Client: The target is the ATP synthase epsilon chain from Dermabacter: MSAMKVNFVSAEGSIWEGEAEYVSVFAIDGAMGIMAGMEPHLALLSEGPVVITEVGGAKHEFQVTGGFCSVDAEVVNVVADEVLTEEAAREAALARSTPSSELEGEAETD

The starting binder is an antibody Fv: VH: EVQLVQSGAEVKKPGSSVKVSCKASGGSSRSSNNSWVRQAPGQGLEWMGGINLSYGNANYAQKFQGRVTITADESTSTAYMELSSLRSEDTAVYYCARKFHIGKRLFGSWGQGTLVTVSS VL: NFMLTQPHSVSESPGKTVTISCTRSSGIIRGQPVYWYQQRPGSAPTTVIYRGNQRPSGVPDRFSGSIDSSSNSASLTISGLKTEDEADYYCQSIDMEKVAKVFGGGTKLTVL

Predicted starting complex, target first:
């Protein structure tokens, strides 16, 4: 698997930069996987995960609120509207797997 | 609830620099973003640039490239914007704005604004 | 590069509904994050709509956001108008090529 250069940025600066063997994004028309040899492509991103697999297999997962992804000549640019913090991403993932009534129940117990 | 407190108003001469601070208190996050937005008298909002306090690399609007420097001190949850080579057209209220998340809900906060007056 | 165009002013009576448009000059607005801010005179802006249609805690449900692909615009709709809604309203999105936030020119809402 050949490496790709990844630039993952937002208006508030660079989020991740490095070499990856695979990038997964959630486009408005569904999940999309990116690897070396892919034809040039532009995709609009909806709310969802961005997963970067480094050369060697280490994974980095981020949650974005929207954005855009371009691929050309083994360069991947991911531009996000907002990137959730690691803490906020864990909280968002937990909220997706937890009914909204439990969120209200937590407020009651406090 | 994140509260953003900005440094006080400043009066500056043309050609000088100003540095405005923006400190968050309350439910702060290591990865909180910080945007700087200005508003000249009677005008609309204009984005200047931003920084993520955890990742540290700033991004600037093209109009301000070369005159603006945005930095952050993650340990104090403080962001800074320095605008150099001031002109009378830089007279404006300068706002910081941050977004933070509780679950999937996004909450935004704006600082109170810092008036910078540039006059000879 | 694109611009977000808003009407300069709109007015309507208390209890009625107003819609403020935000038209993107180039590129497609569908799928793009759009935010709306309210600014009362002498005050800092506050966020009333996130990502096209979500309200922050404390924002009344009479504020709503939508996207209209046919006109390439976002809209802020305020129903049941109250005199405290009199303010300037700004839309904002992101230029994905420049990696920059773009604000609309603002709309002054008058409640007569």
């Amino acid at each position: 698997m050949s490496a790709m250069k990844v630039n993952f940025v937002s208006a508030e600066g660079s989020i991740w930069e490095g070499e990856a063997e695979y990038v997964s994004v959630f486009a408005i028309d569904g999940a999309m996987g990116i690897m070396a040899g892919m034809e040039p492509h532009l995709a609009l991103l909806s709310e969802g995960p961005v997963v970067i697999t480094e050369v060697g297999g280490a994974k980095h997962e981020f949650q974005v609120t929207g954005g855009f992804c371009s691929v050309d000549a083994e360069v991947v640019n991911v531009v996000a509207d907002e990137v959730l913090t690691e803490e906020a991403a864990r909280e968002a993932a937990l909220a997706r797997s937890t009914p909204s009534s439990e969120l209200e129940g937590e407020a009651e117990t406090d | 609830e994140v509260q953003l407190v900005q440094s006080g108003a400043e009066v500056k001469k043309p050609g000088s620099s100003v540095k405005v601070s923006c400190k968050a208190s309350g439910g702060s996050s290591r990865s909180s973003n910080n945007s700087w937005v200005r508003q000249a008298p009677g005008q609309g909002l204009e984005w200047m640039g931003g920084i993520n306090l955890s990742y540290g690399n700033a991004n600037y609007a093209q109009k301000f490239q070369g005159r603006v420097t945005i930095t952050a001190d993650e340990s104090t949850s403080t962001a800074y914007m320095e605008l150099s080579s001031l002109r009378s057209e830089d007279t404006a209220v300068y706002y910081c704005a941050r977004k933070f998340h509780i679950g999937k809900r996004l909450f935004g906060s704006w600082g109170q604004g810092t008036l910078v007056t540039v006059s000879s | 590069n694109f611009m977000l165009t808003q009407p300069h002013s709109v007015s309507e009576s208390p209890g009625k509904t107003v819609t403020i448009s935000c038209t993107r000059s180039s590129g497609i607005i569908r799928g793009q994050p759009v935010y709306w801010y309210q600014q009362r005179p002498g005050s800092a802006p506050t966020t009333v709509i996130y990502r096209g249609n979500q309200r922050p805690s404390g924002v009344p449900d009479r504020f709503s956001g939508s996207i209209d692909s046919s006109s390439n615009s976002a809209s802020l709709t305020i129903s049941g108008l109250k005199t405290e809604d009199e303010a300037d309203y700004y839309c904002q999105s992101i230029d994905m090529e420049k990696v920059a936030k773009v604000f609309g020119g603002g709309t002054k809402l008058t409640v007569l």

How does it sit?

Consultant: Every structure and binding verdict here is computed, not measured. HC and LC mark the binder's heavy and light chains, each numbered sequentially; other residues are the target's. HC Ser35, HC Asn59 and LC Lys101 hold the loop at Ala11 and Glu12. LC Tyr35 and HC Lys99 meet acidic Asp81 and Glu82, while LC Met96 covers Phe68 and Val79. This is our first reference.

Client: HC Asn59 hydrogen-bonds to Ala11's backbone; HC Asn34 and HC Gly103 only graze the target. Would HC Asn34→Arg/Asn59→Trp/Gly103→Ser make the binder better?

Consultant: Probably not; it looks far worse. No reliable pose emerges. Tryptophan may crowd the loop, but any of the replacements could be responsible.

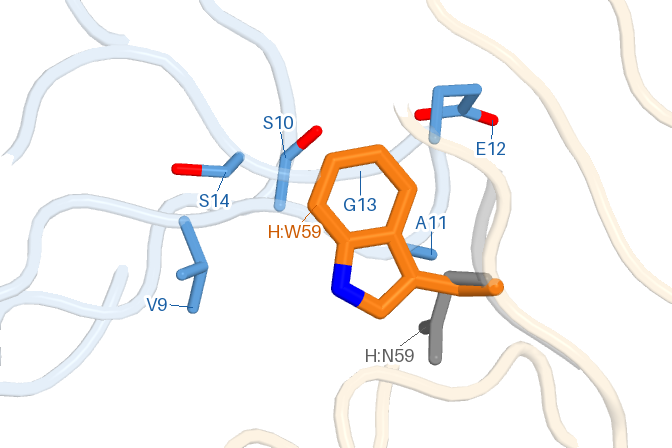
HC Asn59→Trp is overlaid on the reference pose near Ala11 and Glu12, with the old side chain gray, the new orange and the target blue. The close-ups each come from a single predicted structure, whose polar contacts are dashed; the description keeps to bonds found in a majority of the models.

Client: HC Ser31 brushes Thr85, and HC Ala58 brushes Gly13. Is it true that HC Ser31→Thr/Ala58→Trp would leave binding unaffected?

Consultant: No, predicted binding drops. HC Thr31 stays peripheral. HC Trp58 gains a backbone hydrogen bond with Glu12 while HC Asn52 loses its own, suggesting a less favorable seating of that loop.

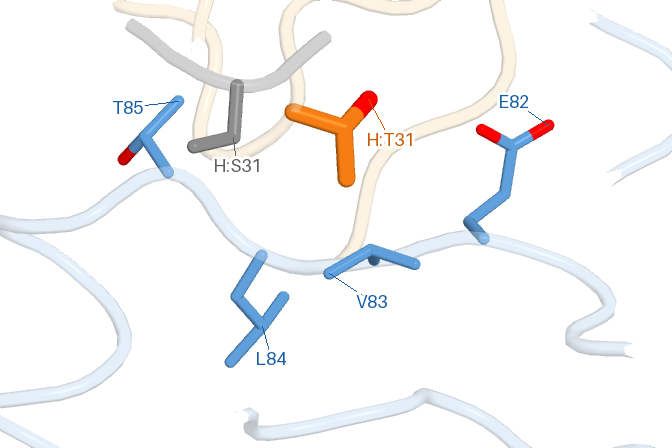
HC Ser31→Thr is shown in the new pose beside Glu82, Val83 and Thr85.

Client: HC Gly103 skims Ala92, LC Arg51 rests on Thr65, and LC Met96 on Phe68. Is HC Gly103→Arg with LC Arg51→Tyr/Met96→Leu likely to gain or lose affinity?

Consultant: Likely to lose a great deal. Without a dependable pose, contacts cannot say why.

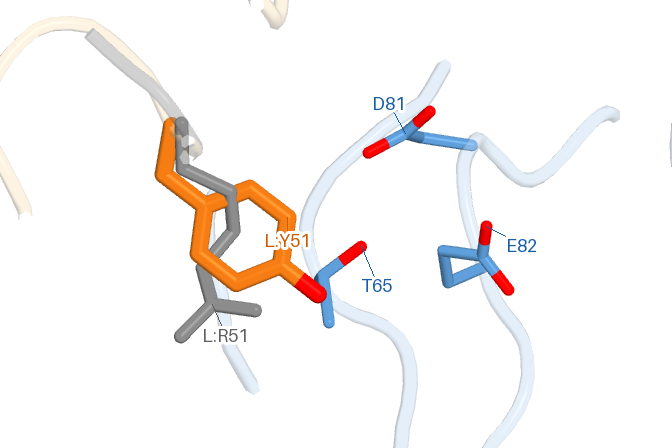
LC Arg51→Tyr is overlaid on the reference pose near Thr65, Asp81 and Glu82.

Client: HC Asn33 contacts Glu12 and Glu82, HC His101 lies against Leu84, and HC Leu53 has no lasting contact. Would HC Asn33→Ala/Leu53→Arg/His101→Glu help?

Consultant: Probably not; it looks unchanged, so the reference stays. Of the new residues, only HC Ala33 holds a contact, with Glu12. In the shifted pose, Glu82 loses its salt bridge to HC Lys99 but hydrogen-bonds to HC Ser31, perhaps compensating.

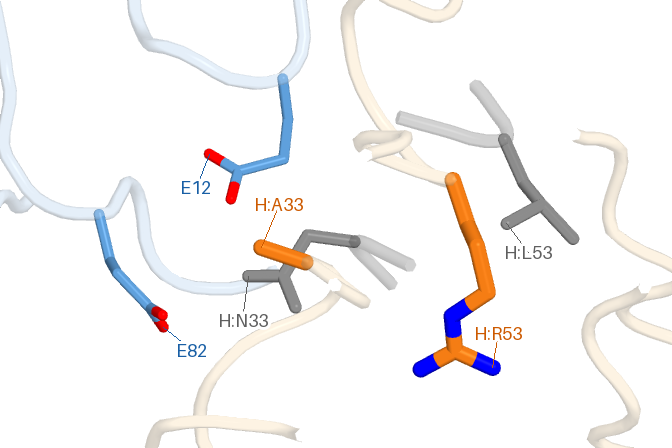
HC Asn33→Ala/Leu53→Arg is shown with Glu12 and Glu82.

Client: HC Asn34 grazes Glu12, HC Asn57 meets Ser14, and LC Val99 nestles against Val9, Ser10 and Val79. Would HC Asn34→Ile/Asn57→Phe with LC Val99→Pro leave binding unaffected?

Consultant: No, predicted binding falls sharply, with no trustworthy pose. Both designs replacing HC Asn34 fare badly, so it may support its own loop, though neither isolates it.

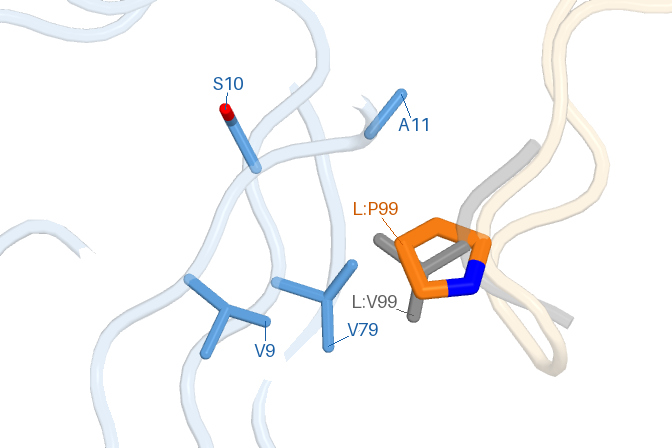
LC Val99→Pro appears beside Val9, Ser10 and Val79.

Client: HC Lys104 only just reaches Glu47 and Arg96. Assess HC Asn33→Gly/Asn57→His/Lys104→Phe, which also changes the asparagines touching Glu82 and Ser14.

Consultant: Likely to gain affinity; this becomes the reference. HC Phe104 settles against Glu47, Leu84 and Ala92, while the other two make only faint contact. Covering that largely nonpolar patch plausibly helps, but the replacements come together.

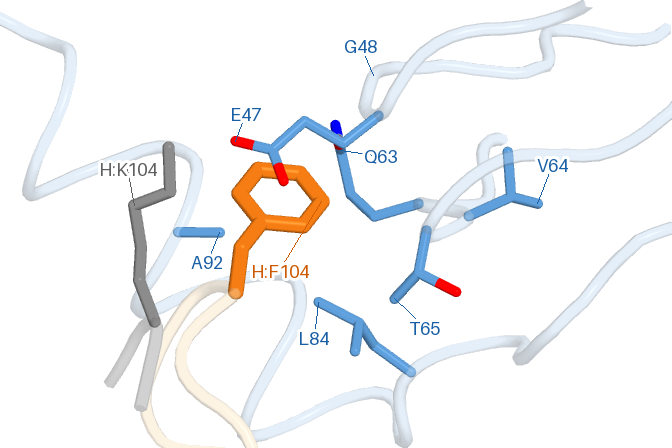
HC Lys104→Phe is shown with Glu47, Leu84 and Ala92.

Client: Besides that phenylalanine contact, HC Arg30 pairs with Glu87 and Glu91, and LC Tyr35 hydrogen-bonds to Asp81. Would HC Arg30→Met/Phe104→Met with LC Tyr35→Phe be better?

Consultant: Probably not; it looks worse. HC Met30 touches the helix without salt bridges, HC Met104 misses Leu84, and LC Phe35, lacking the hydroxyl, releases Asp81. Each loss may contribute.

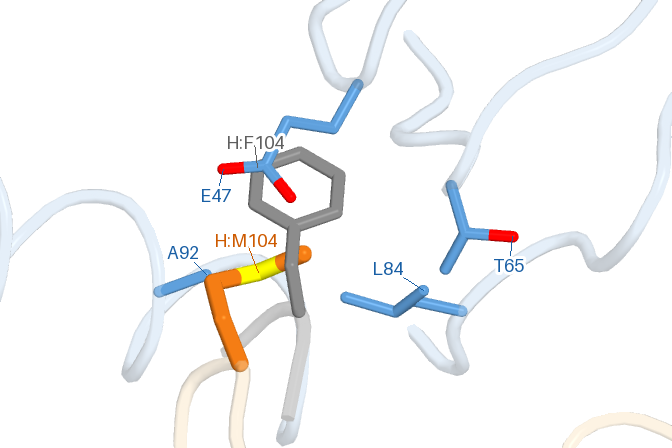
HC Phe104→Met appears in the new pose near Glu47, Leu84 and Ala92.

Client: HC Lys99 pairs with Glu82, HC Phe104 covers Leu84, and LC Ile94 touches Asp81. Is binding unaffected by HC Lys99→Met/Phe104→Asp with LC Ile94→Thr?

Consultant: No, it is expected to drop. The pose shifts, and although LC Thr94 hydrogen-bonds to Asp81, HC Met99 cannot form a salt bridge. HC Asp104 disengages, possibly repelled by Glu47.

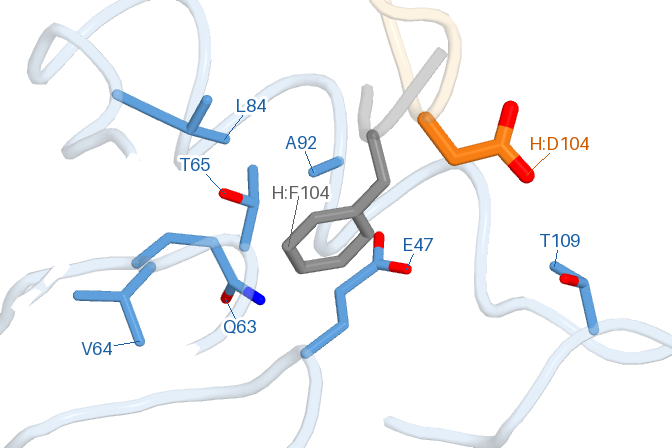
HC Phe104→Asp is shown with Glu47, Leu84 and Ala92.

Client: HC Gly103 skims the helix around Ala92, LC Arg30 grazes Leu44, and LC Tyr35 bonds to Asp81. Does HC Gly103→Ala with LC Arg30→Tyr/Tyr35→Leu gain or lose affinity?

Consultant: It likely loses heavily. LC Tyr30 leans on Leu44, but LC Leu35 gives up Asp81, and HC Ala103 makes little contact. All three designs replacing this glycine do far worse, hinting that its size or flexibility matters.

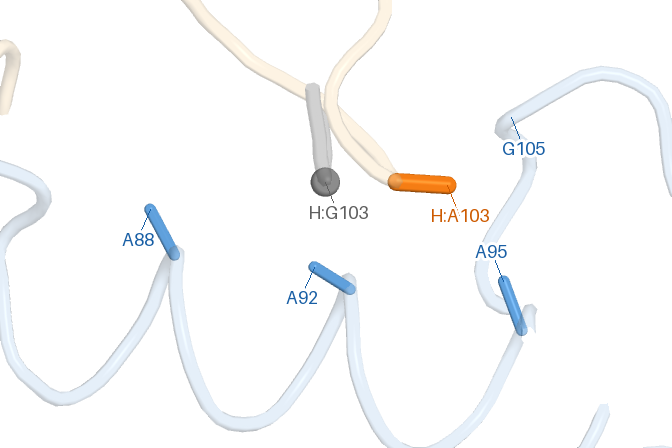
HC Gly103→Ala appears near Ala88, Ala92 and Ala95.

Client: HC Ser35 hydrogen-bonds to Glu12, HC Asn59 to Ala11, and LC Arg30 still grazes Leu44. Would HC Ser35→Ala/Asn59→Asp with LC Arg30→Thr improve things?

Consultant: Probably not; it looks much worse and has no convincing pose. Removing hydrogen-bond donors and adding negative charge near Glu12 is a plausible cause.

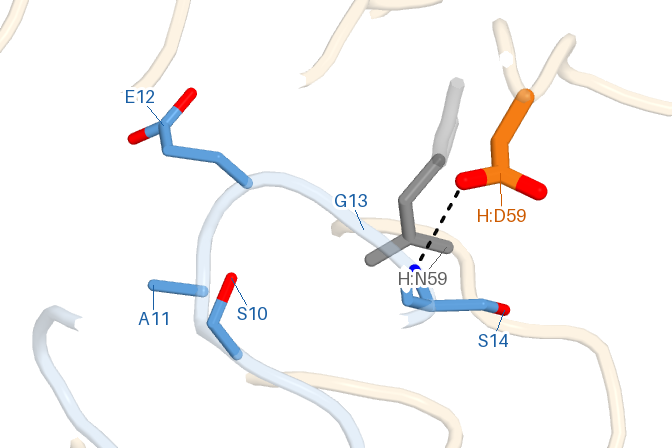
HC Asn59→Asp is shown beside Ala11 and Glu12.

Client: HC Phe104 covers Leu84, LC Val99 meets Val9 and Val79, and LC Lys101 pairs with Glu12. Is it true that HC Phe104→Asn with LC Val99→Pro/Lys101→Arg leaves binding unaffected?

Consultant: Yes, essentially, in the prediction; the reference stands. LC Pro99 keeps valine's contacts, and LC Arg101 bridges Glu12, Asp81 and Glu82, perhaps offsetting the packing HC Asn104 gives up.

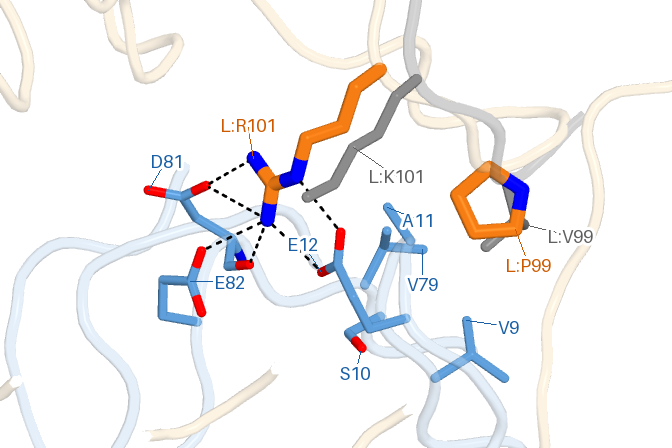
LC Val99→Pro/Lys101→Arg appears with Val9, Glu12, Asp81 and Glu82.

Client: HC Ser29 hydrogen-bonds to Thr85 and Glu87, and HC Ser32 to Glu82. Assess HC Ser29→Asp/Ser32→Lys.

Consultant: Likely to gain affinity, making it the new reference. HC Asp29 keeps the backbone bond to Thr85, where HC Lys32 now rests. As the pose shifts, HC Arg30 engages Glu82, Leu84 and Thr85, which may outweigh contacts lost by HC His101 and HC Phe104.

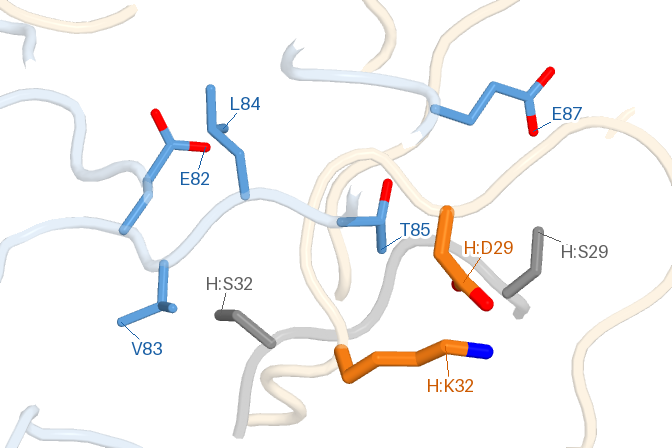
HC Ser29→Asp/Ser32→Lys is shown with Glu82, Thr85 and Glu87.

Client: HC Ser35 bonds to Glu12, and LC Arg51 now holds Thr65 and Asp81. Would HC Ser35→Met with LC Arg51→Leu make the binder better?

Consultant: Probably not; it looks far worse, with no credible pose. Both replacements put nonpolar groups by acidic residues, presumably leaving those charges poorly satisfied.

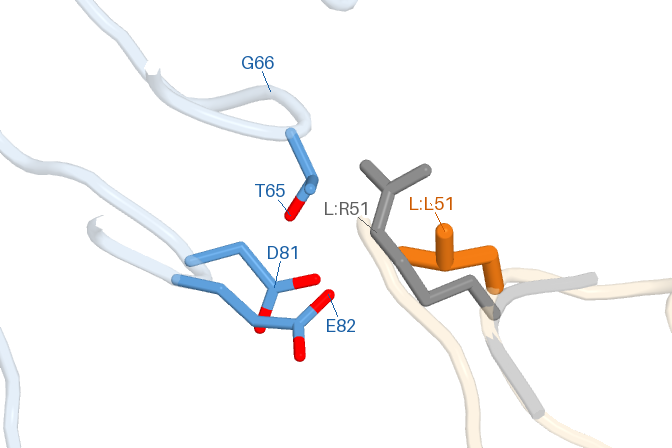
LC Arg51→Leu is overlaid on the reference pose near Thr65 and Asp81.

Client: HC His57 lies along Ser14, while LC Pro33 and LC Ile94 touch Asp81. Would HC His57→Asn with LC Pro33→Ser/Ile94→His leave binding unaffected?

Consultant: No, predicted binding rises, and this becomes the reference. HC Asn57 keeps the Ser14 contacts, LC Ser33 eases off Asp81, and LC His94 hydrogen-bonds to it. That bond may help, as may a pose shift that pairs HC Lys99 with Glu12 and HC Arg30 with Glu91.

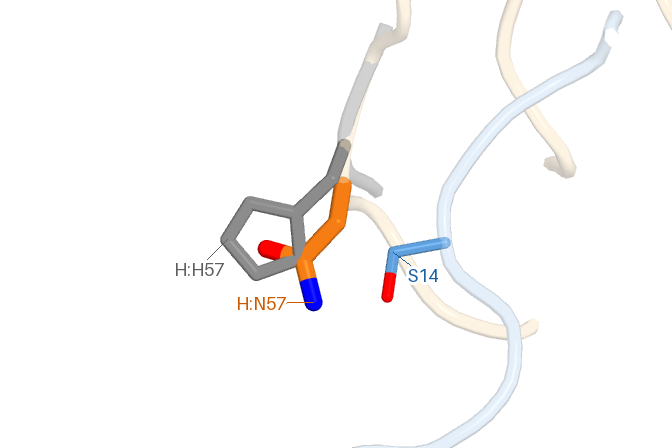
HC His57→Asn appears beside Ser14.

Client: Which design is best overall?

Consultant: That one, predicted to bind far better than the start: VH: EVQLVQSGAEVKKPGSSVKVSCKASGGSDRSKGNSWVRQAPGQGLEWMGGINLSYGNANYAQKFQGRVTITADESTSTAYMELSSLRSEDTAVYYCARKFHIGFRLFGSWGQGTLVTVSS VL: NFMLTQPHSVSESPGKTVTISCTRSSGIIRGQSVYWYQQRPGSAPTTVIYRGNQRPSGVPDRFSGSIDSSSNSASLTISGLKTEDEADYYCQSHDMEKVAKVFGGGTKLTVL

It carries HC Ser29→Asp/Ser32→Lys/Asn33→Gly/Lys104→Phe and LC Pro33→Ser/Ile94→His.

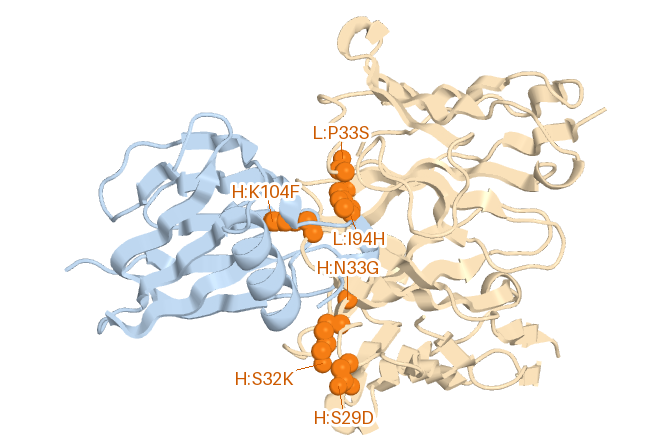
The final complex shows the target in pale blue, the binder in pale orange and side chains differing from the start as orange spheres.

Client: What does this target want from a binder?

Consultant: The predictions favor positive charges and hydrogen-bond donors facing its acids: HC Ser35, HC Lys99 and LC Lys101 at Glu12; LC Arg30 and LC His94 at Asp81; LC Tyr35 and LC Arg51 at Glu82; and HC Arg30 at Glu91. They also favor nonpolar cover, from HC Phe104 over Leu84 and Ala92, and from LC Met96 and LC Val99 around Val79.

They disfavor stripping those polar groups, putting an acid at HC position 104, or replacing HC Asn34, HC Asn59 or HC Gly103. Because every design combines replacements, each single-position preference remains an inference.